# Nanobody mutations against a ChrR-like cupin domain

The target is a ChrR-like cupin domain-containing protein from Tremellales.

Target sequence: MPKPELEFKHLTDFAWDRKEGFAQQILAYDEETGDTTKVVSRDPGHEQHGPPQVHTDFWEEVYILSGSIYDKGLKQWFRAGSYCCRPPGMIHGPYISCPNEGVKMFVNVRYVRKSDAPDNS

Starting nanobody, numbered sequentially along the chain: QVQLVESGGGVVQTGDSLMLSCTVSGHLSSFNIMGWFRQTPRKQREFVAAIRRSDDYTIYGNSVKGRFTVSRDNAKNMVYLRMNSLKPEDTAVYFCAVEDIELRGGGGGDDFDYWGQGTQVTVSS

Structure prediction before any mutation:
């Protein structure tokens, strides 16, 4: 099913999905494609230790709502009001969240359909 | 528990072809992306290629596009990397990986949680 029709609803009324080091709130979900709109809250001082990340089959847009995040690859902090658009294959991060506030981000994920895939040859 | 084992690495000459295999065992119902990465001692791990189990969508790193082909055999839970027109700069340890769908997207956890031990590919000048 596509993302459902939804009138204005305050963020506090969306369910939390708690993970290790962060939590997320799914605002809208397309069951057929997996396309997701969500808010992600990373805990203060949370650090990703793995290699730089890559999203292989989705576009990701992120807008920082509050706090800040340090990009270890770019060696730079990004604060509230920052935006990024990550096409499939973009190397990014890993990240450290602000030690005092963590970071809260609006995130949109759109999966590539095979018919829309770029030519890899 | 998910386990990944790479094979097919070796020493080859510039211009040669080689095929790597990765056997994936364990429960795979939550995984849709199988990928290949490579690493040299002085660099961070580089993305090479990935394939999506549901529809065979593929994506390649810029340095290998047009030369490498990723494929899979779901019946055998295997993923393959065919490497053509090999160059000395392709020399690396090659890792197979699968993504954990619960951790994908949104700046949360890591994209790939399960990794193989790696197989060495060496391309002589």
């Amino acid at each position: 099913m596509p993302k459902p029709e939804l009138e204005f609803k305050h963020l506090t009324d969306f369910a939390w999905d708690r993970k290790e080091g962060f939590a997320q709130q799914i605002l809208a979900y397309d069951e057929e494609t997996g396309d997701t709109t969500k808010v992600v809250s990373r805990d203060p001082g949370h650090e990703q230790h793995g290699p730089p990340q890559v999203h292989t089959d989705f576009w990701e847009e992120v807008y920082i709502l509050s706090g800040s995040i340090y990009d270890k690859g770019l060696k730079q902090w990004f604060r509230a009001g920052s935006y990024c658009c990550r096409p499939p294959g973009m190397i990014h991060g890993p990240y450290i969240s602000c030690p005092n506030e963590g970071v809260k981000m609006f995130v949109n994920v759109r999966y590539v359909r095979k018919s829309d895939a770029p030519d890899n040859s | 528990q998910v386990q990944l084992v790479e094979s097919g690495g070796g020493v080859v000459q510039t211009g040669d072809s080689l095929m790597l295999s990765c056997t994936v065992s364990g429960h795979l119902s939550s995984f849709n992306i199988m990928g290949w990465f490579r690493q040299t001692p002085r660099k961070q791990r580089e993305f090479v290629a990935a394939i999506r189990r549901s529809d065979d969508y593929t994506i390649y790193g810029n340095s290998v596009k047009g030369r490498f082909t990723v494929s899979r055999d779901n019946a055998k839970n295997m993923v393959y990397l065919r490497m053509n027109s090999l160059k000395p700069e392709d020399t690396a340890v090659y890792f197979c990986a699968v993504e954990d769908i619960e951790l994908r997207g949104g700046g949360g956890g890591d994209d790939f949680d399960y990794w193989g031990q790696g197989t060495q590919v060496t391309v002589s000048s």

All structures and effects on binding described here are a prediction model's presumably reasonable estimates, and none was measured.

## D55T/D56L/Y57S

This candidate changed three neighbors in the nanobody's CDR2. D55 had rested against the target's K114 and hydrogen-bonded to it through the backbone, D56 had grazed that lysine, and Y57 had lain against target D57, V112 and A117.

The calculation strongly disfavored the combination, and the starting design remained the baseline. No reliable binding pose emerged. Losing the broad tyrosine ring may have mattered, although the three mutations could not be separated.

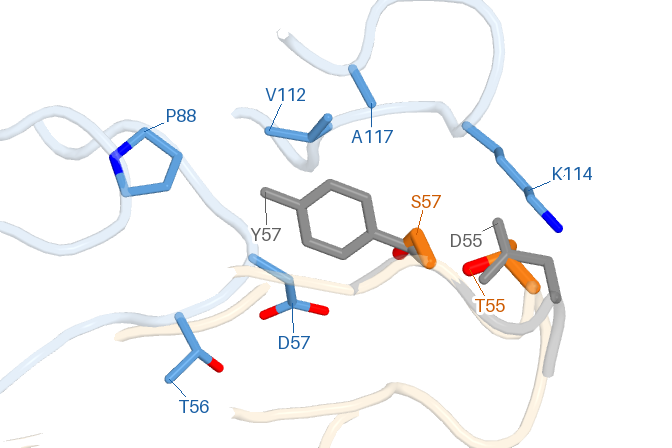
Y57S and D55T overlaid on the earlier pose near target D57, V112, K114 and A117, with old side chains gray, new ones orange and target residues blue. Only one of the repeated predictions is pictured each time, with dashes for its possible hydrogen bonds; the text follows the consensus of the predictions, so the two can differ.

## R52K/Y57S/D110N

In CDR2, R52 had formed a salt bridge with target D57 and a hydrogen bond to the backbone of target V112, residues that Y57 also touched. D110, in CDR3, had only brushed the target's Q48, G50 and Q53.

The candidate was expected to be a much weaker binder and was dropped. It could not be placed reliably on the target. Lysine keeps arginine's charge but offers fewer hydrogen-bond donors, which may have compounded the loss of the tyrosine.

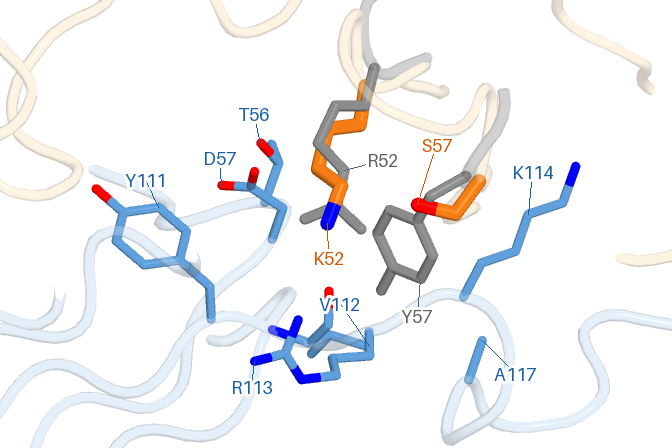
R52K and Y57S overlaid on the earlier pose near target D57, V112 and K114.

## D55F/G108D/F112Y

The nanobody's D55 had contacted target K114. In CDR3, G108 had made a backbone hydrogen bond to target Q48, and F112 had leaned on target T56.

The modelled interface improved, and this became the baseline. In a shifted pose, F55 stretched along the target's V112, R113 and K114. D108 touched target F22, formed a salt bridge with R42 and added a hydrogen bond to Q48, while the nanobody's Y112 hydrogen-bonded to target T56. These gains apparently outweighed losses such as the bond from R52 to the target backbone, but this comparison credited no single mutation.

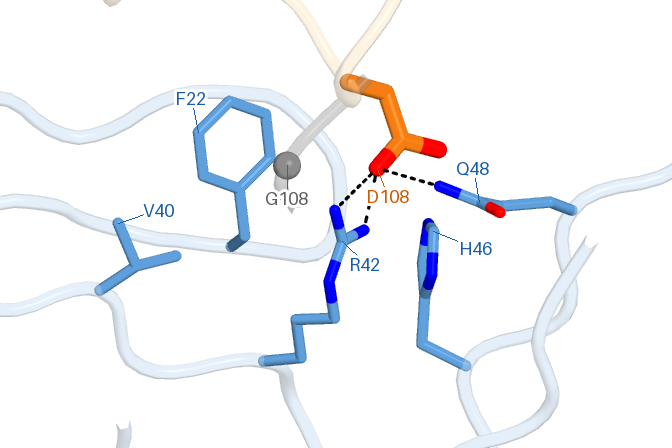
G108D beside target F22, R42 and Q48.

## G106Q/G107R/Y112W

The CDR3 glycines had made only glancing contact, G106 with target K19, F22 and Q24, and G107 with F22. The nanobody's Y112 had been hydrogen-bonded to target T56.

This set was disfavored by the calculation and not kept. Q106 reached target K19, but R107 still only skimmed F22. W112 touched target T56 without the hydrogen bond, and the nanobody's D111 lost its close packing with target H55. The added bulk seemed to offer too little in return.

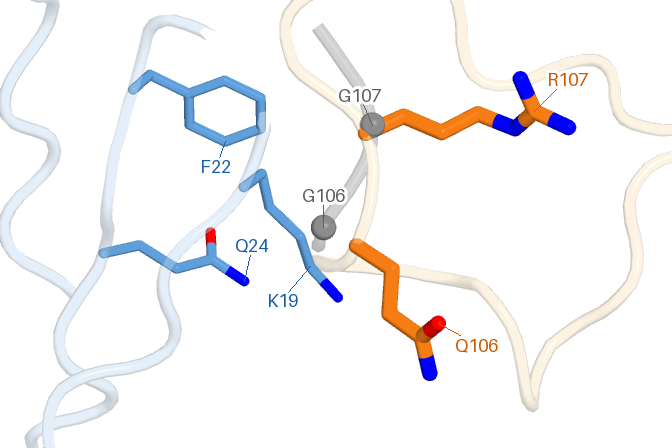
G106Q and G107R beside target K19, F22 and Q24.

## D111H

D111 in CDR3 had sat against the target's H55 and F58, hydrogen-bonding to H55 and the backbone of T56. Its negative charge lay close to that of target D57.

The calculation favored histidine, which joined the baseline. H111 still lay against H55 and F58 and now hydrogen-bonded to D57. The nanobody's R104 also gained contact with target I26 and a backbone hydrogen bond to K38. The likely benefit was replacing a repulsion between two carboxylates with a compatible polar pairing.

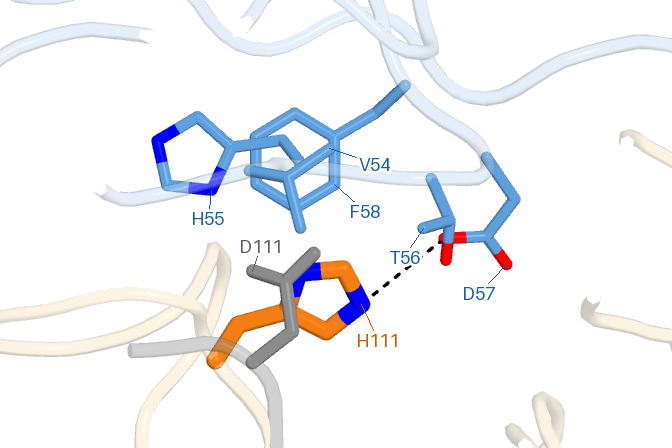
D111H among target H55, T56, D57 and F58.

## F55L

The F55 ring in CDR2 had covered target V112, R113 and K114.

With leucine, the modelled interface deteriorated sharply, so F55 stayed. No dependable pose was found. Leucine is also hydrophobic, which suggested that the ring's size or flat shape mattered beyond its nonpolar character.

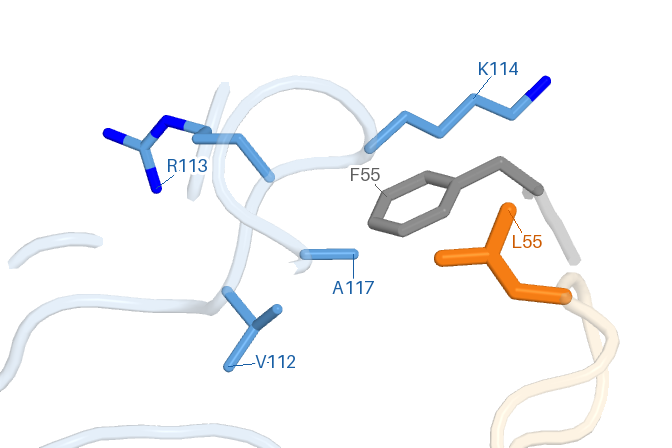
F55L near target V112, R113 and K114.

## F55I

Isoleucine was next to replace the nanobody's F55, the ring spanning target V112 to K114.

A much weaker binder was predicted, leaving the baseline unchanged. I55 touched V112 and R113 but no longer K114. The nanobody's Y57 also lost contact with target P118, and R104 lost its backbone hydrogen bond to target K38. A shorter, branched side chain probably could not cover the whole stretch.

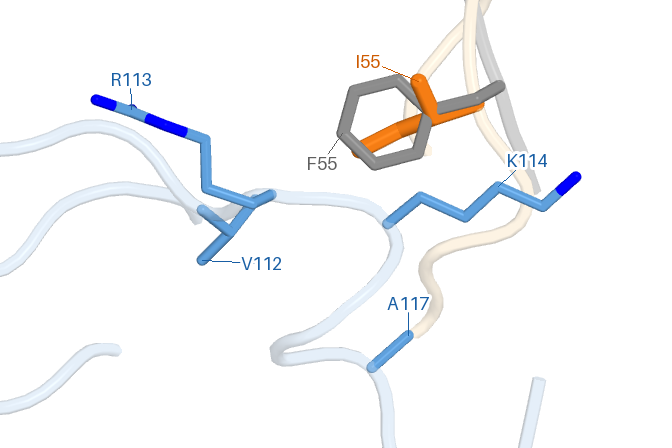
F55I beside target V112, R113 and K114.

## A50L/L103Q/R104I

A50 in CDR2 had touched target T56. In CDR3, L103 had made a backbone hydrogen bond to target Q24, while R104 had lain against target I26 and Y29 with a backbone hydrogen bond to K38.

The calculation heavily disfavored this candidate, and it was discarded. It gave no trustworthy pose. Leucine may have crowded T56, or isoleucine may have lacked the arginine's reach, but neither was tested alone.

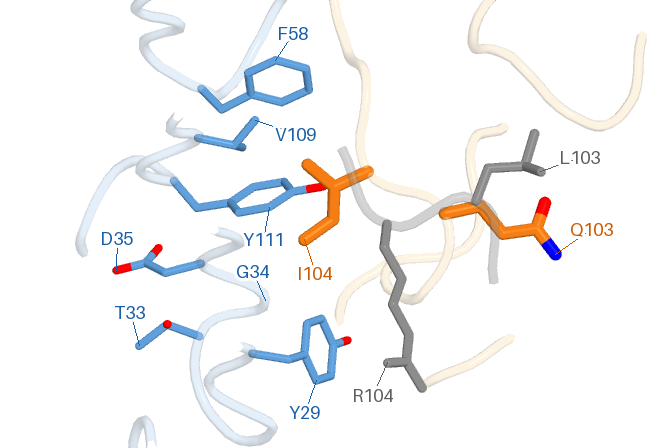
R104I and L103Q overlaid on the earlier pose near target Y29, G34, F58 and Y111.

## I59V

I59 in CDR2 had nestled against the target's T56 and P88.

Valine was expected to weaken binding greatly, and I59 was retained. The model could not settle on a pose. Shortening the side chain may have loosened its fit, but the contacts did not explain so large an effect from one methylene group.

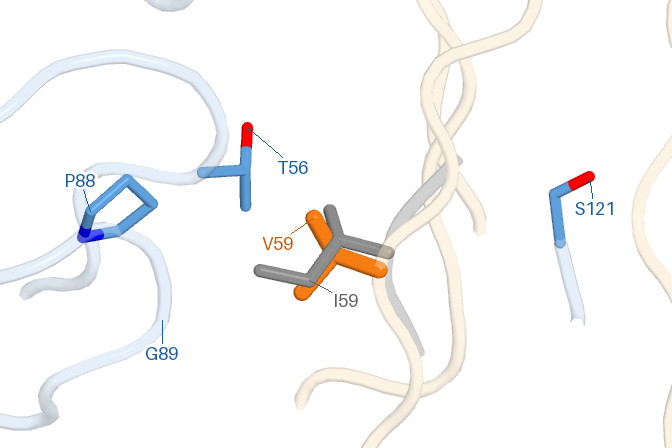
I59V near target T56 and P88.

## F55D

This mutation restored the starting aspartate in place of the nanobody's F55, which had lain along target V112, R113 and K114.

The reversion was strongly disfavored by the calculation and was not adopted. The pose shifted, and D55 contacted only K114, recovering its backbone hydrogen bond. The nanobody's R52 regained its bond to the target V112 backbone, but Y57 lost its bond to the target T56 backbone and its contact with P118. This isolated the value of F55 in this baseline: aromatic coverage appeared to count for more than a negative charge near the lysine.

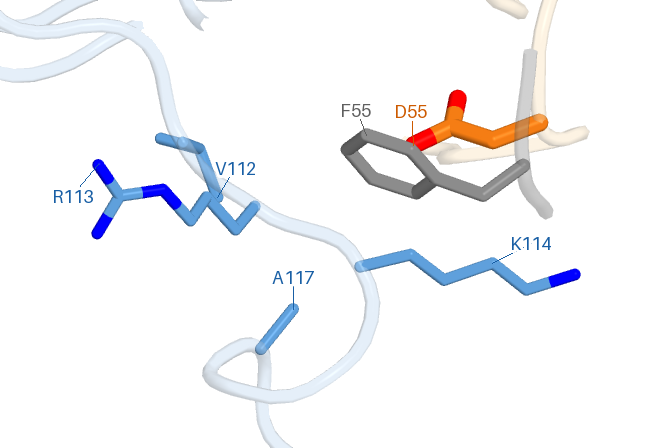
F55D beside target V112, R113 and K114.

## I33L/F55N/Y57N

I33 in CDR1 had touched target D57. In CDR2, F55 had covered target V112 to K114, and Y57 had met target D57, V112 and P118 while hydrogen-bonding to the T56 backbone.

The modelled interface deteriorated severely, and the baseline stood. No credible pose remained. Removing both aromatic rings was a plausible cause, consistent with the single substitutions of F55.

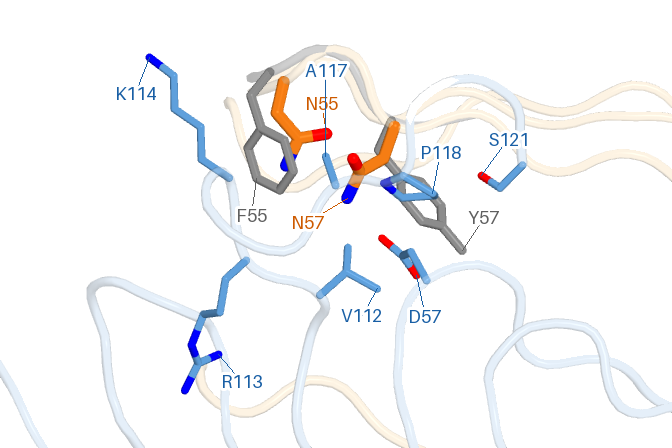
Y57N and F55N overlaid on the earlier pose near target D57, V112, R113, K114 and P118.

## G106K/G107S/D108F

In CDR3, G106 had grazed target F58, and G107 had grazed target F22, Q24 and K38. D108 had touched target F22, with a salt bridge to R42 and a hydrogen bond to Q48.

This candidate was expected to be a stronger binder and became the baseline. F108 gave up those polar bonds and spread across the target strand surface at D17, R18, K19, F22, A23 and Q24. K106 made a backbone hydrogen bond to target Q24 and took over contacts with I26 and Y29 from R104. S107 made a backbone hydrogen bond to target K38.

Elsewhere, the nanobody's N32 and E99 gained hydrogen bonds to target D57 and Y111, respectively, while F37 lost contact with target V54. Broader coverage by the loop probably drove the gain, though no individual contribution was isolated.

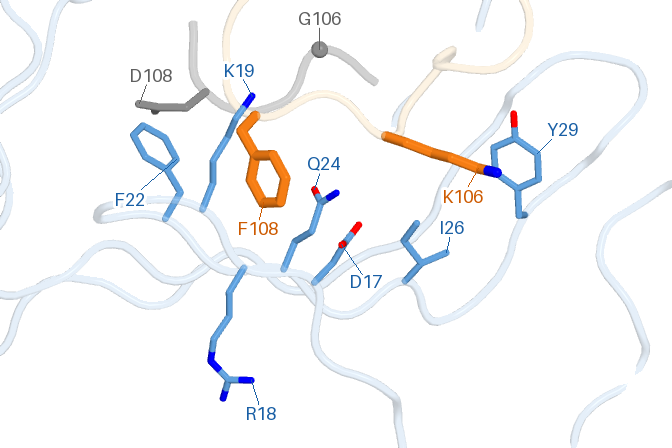
D108F and G106K beside target D17, R18, K19, F22, Q24, I26 and Y29.

## I59G

Glycine removed the CDR2 side chain that had contacted target T56 and P88.

The calculation disfavored it, so I59 stayed. G59 scarcely reached T56, and the nanobody's Y57 and Y112 lost their backbone-directed hydrogen bond and close packing with that threonine, respectively. Isoleucine seemed to support the surrounding contacts. Why glycine was less damaging than valine was unclear, although the baselines differed.

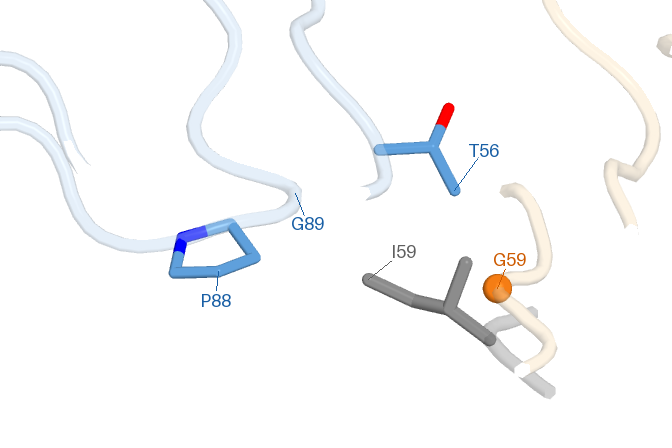
I59G beside target T56 and P88.

## D56P/R104K/G109Y

D56 in CDR2 had brushed target A117. In CDR3, R104 had hydrogen-bonded to the backbone of target E31, E32 and T33, made a backbone hydrogen bond with Y29, and rested on G34 and Y111. G109 had made a backbone hydrogen bond to target Q53.

Predicted binding was weaker, and the mutations were left behind. P56 remained peripheral, and Y109 kept the Q53 bond while adding contact with target F22. K104 still touched G34 and Y111 but lost the hydrogen bonds. That was the likeliest cost, since lysine cannot reproduce arginine's spread of donors.

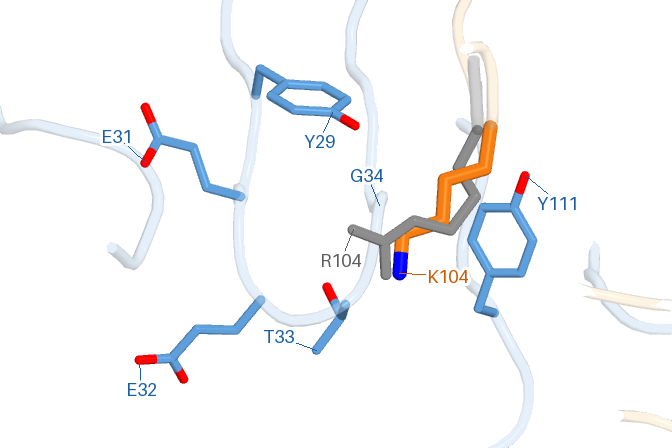
R104K beside target Y29, E31, E32, T33, G34 and Y111.

## Y57R/I59Q/R104H

The nanobody's Y57 had contacted target T56, D57 and V112, and I59 had met target T56 and P88. R104 had gripped the backbone of the target's E31 to T33 loop.

The modelled interface deteriorated drastically, so nothing was carried forward. No reliable pose was obtained. Both CDR2 packing and a CDR3 anchor had been altered, and either could have been responsible.

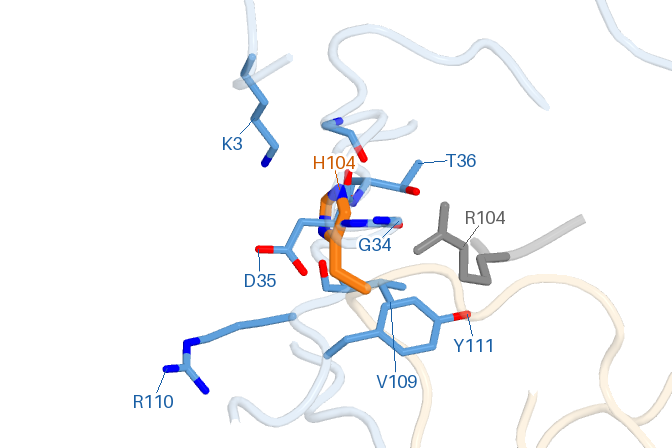
R104H overlaid on the earlier pose near target D30, G34, D35 and Y111.

## F55Q/Y57I/F108L

The nanobody's F55 had covered target V112 to K114, Y57 had met target T56, D57 and V112, and F108 had spread over the strand surface around target F22.

The calculation strongly disfavored the candidate, and all three rings were retained. Its placement on the target was uncertain. Smaller, nonaromatic side chains probably covered too little, but the F55 change alone might have sufficed, leaving F108L's effect unknown.

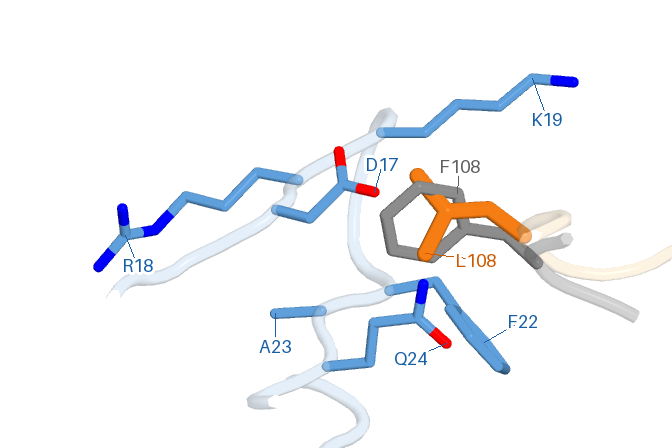
F108L near target D17, R18, K19, F22, A23 and Q24.

## E99W

E99 in CDR3 had rested against target Y111 and hydrogen-bonded to it, despite lying near the like charge of target D57.

Tryptophan was expected to give a far weaker binder and was rejected. No convincing pose was found. Any relief of repulsion was perhaps outweighed by crowding or by losing the hydrogen-bond acceptor.

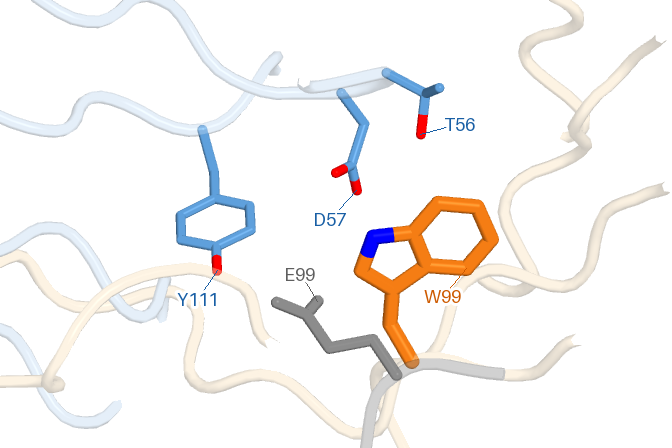
E99W overlaid on the earlier pose near target T56, D57 and Y111.

## The resulting design and the target's preferences

The best design carried D55F/G106K/G107S/G108F/D111H/F112Y. The calculation favored it by a wide margin over the start and gave it a confident interface.

Final sequence: QVQLVESGGGVVQTGDSLMLSCTVSGHLSSFNIMGWFRQTPRKQREFVAAIRRSFDYTIYGNSVKGRFTVSRDNAKNMVYLRMNSLKPEDTAVYFCAVEDIELRGKSFGDHYDYWGQGTQVTVSS

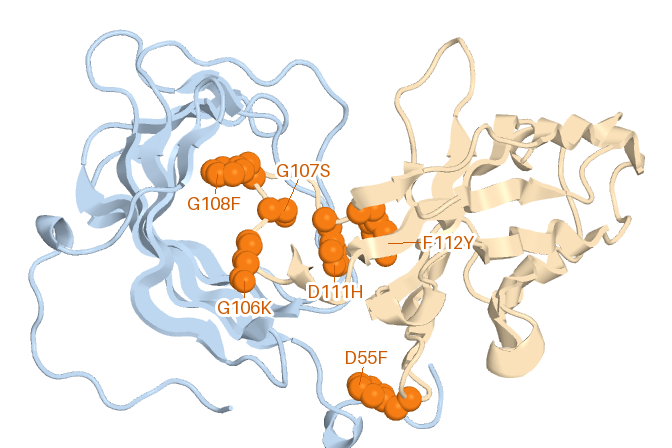
The whole final complex, with the target pale blue, the nanobody pale orange and side chains differing from the start as orange spheres.

The predictions favored surrounding the target's T56 and D57 with close packing and hydrogen-bond partners. On the nanobody, N32, R52 and H111 supplied polar partners for target D57, while I33, F47, Y57, I59 and Y112 enclosed the site. Histidine was preferred to aspartate at position 111, and isoleucine to smaller residues at 59.

The target's V112 to K114 stretch favored a broad aromatic side chain at nanobody position 55. In CDR3, the preferred arrangement placed F108 over the surface around target F22, K106 along target I26 and Y29, and R104 against the backbone of the E31 to T33 loop. Support for those residues, and for Y57 and Y112, came only from combined mutations.

The calculation argued against aliphatic or acidic replacements for F55, shortening I59, and combinations that removed Y57 or R104. Removing a negative charge near target D57 was not always favored: it helped where histidine supplied a new hydrogen bond, but the predictions preferred E99, bonded to target Y111, over a bulky tryptophan.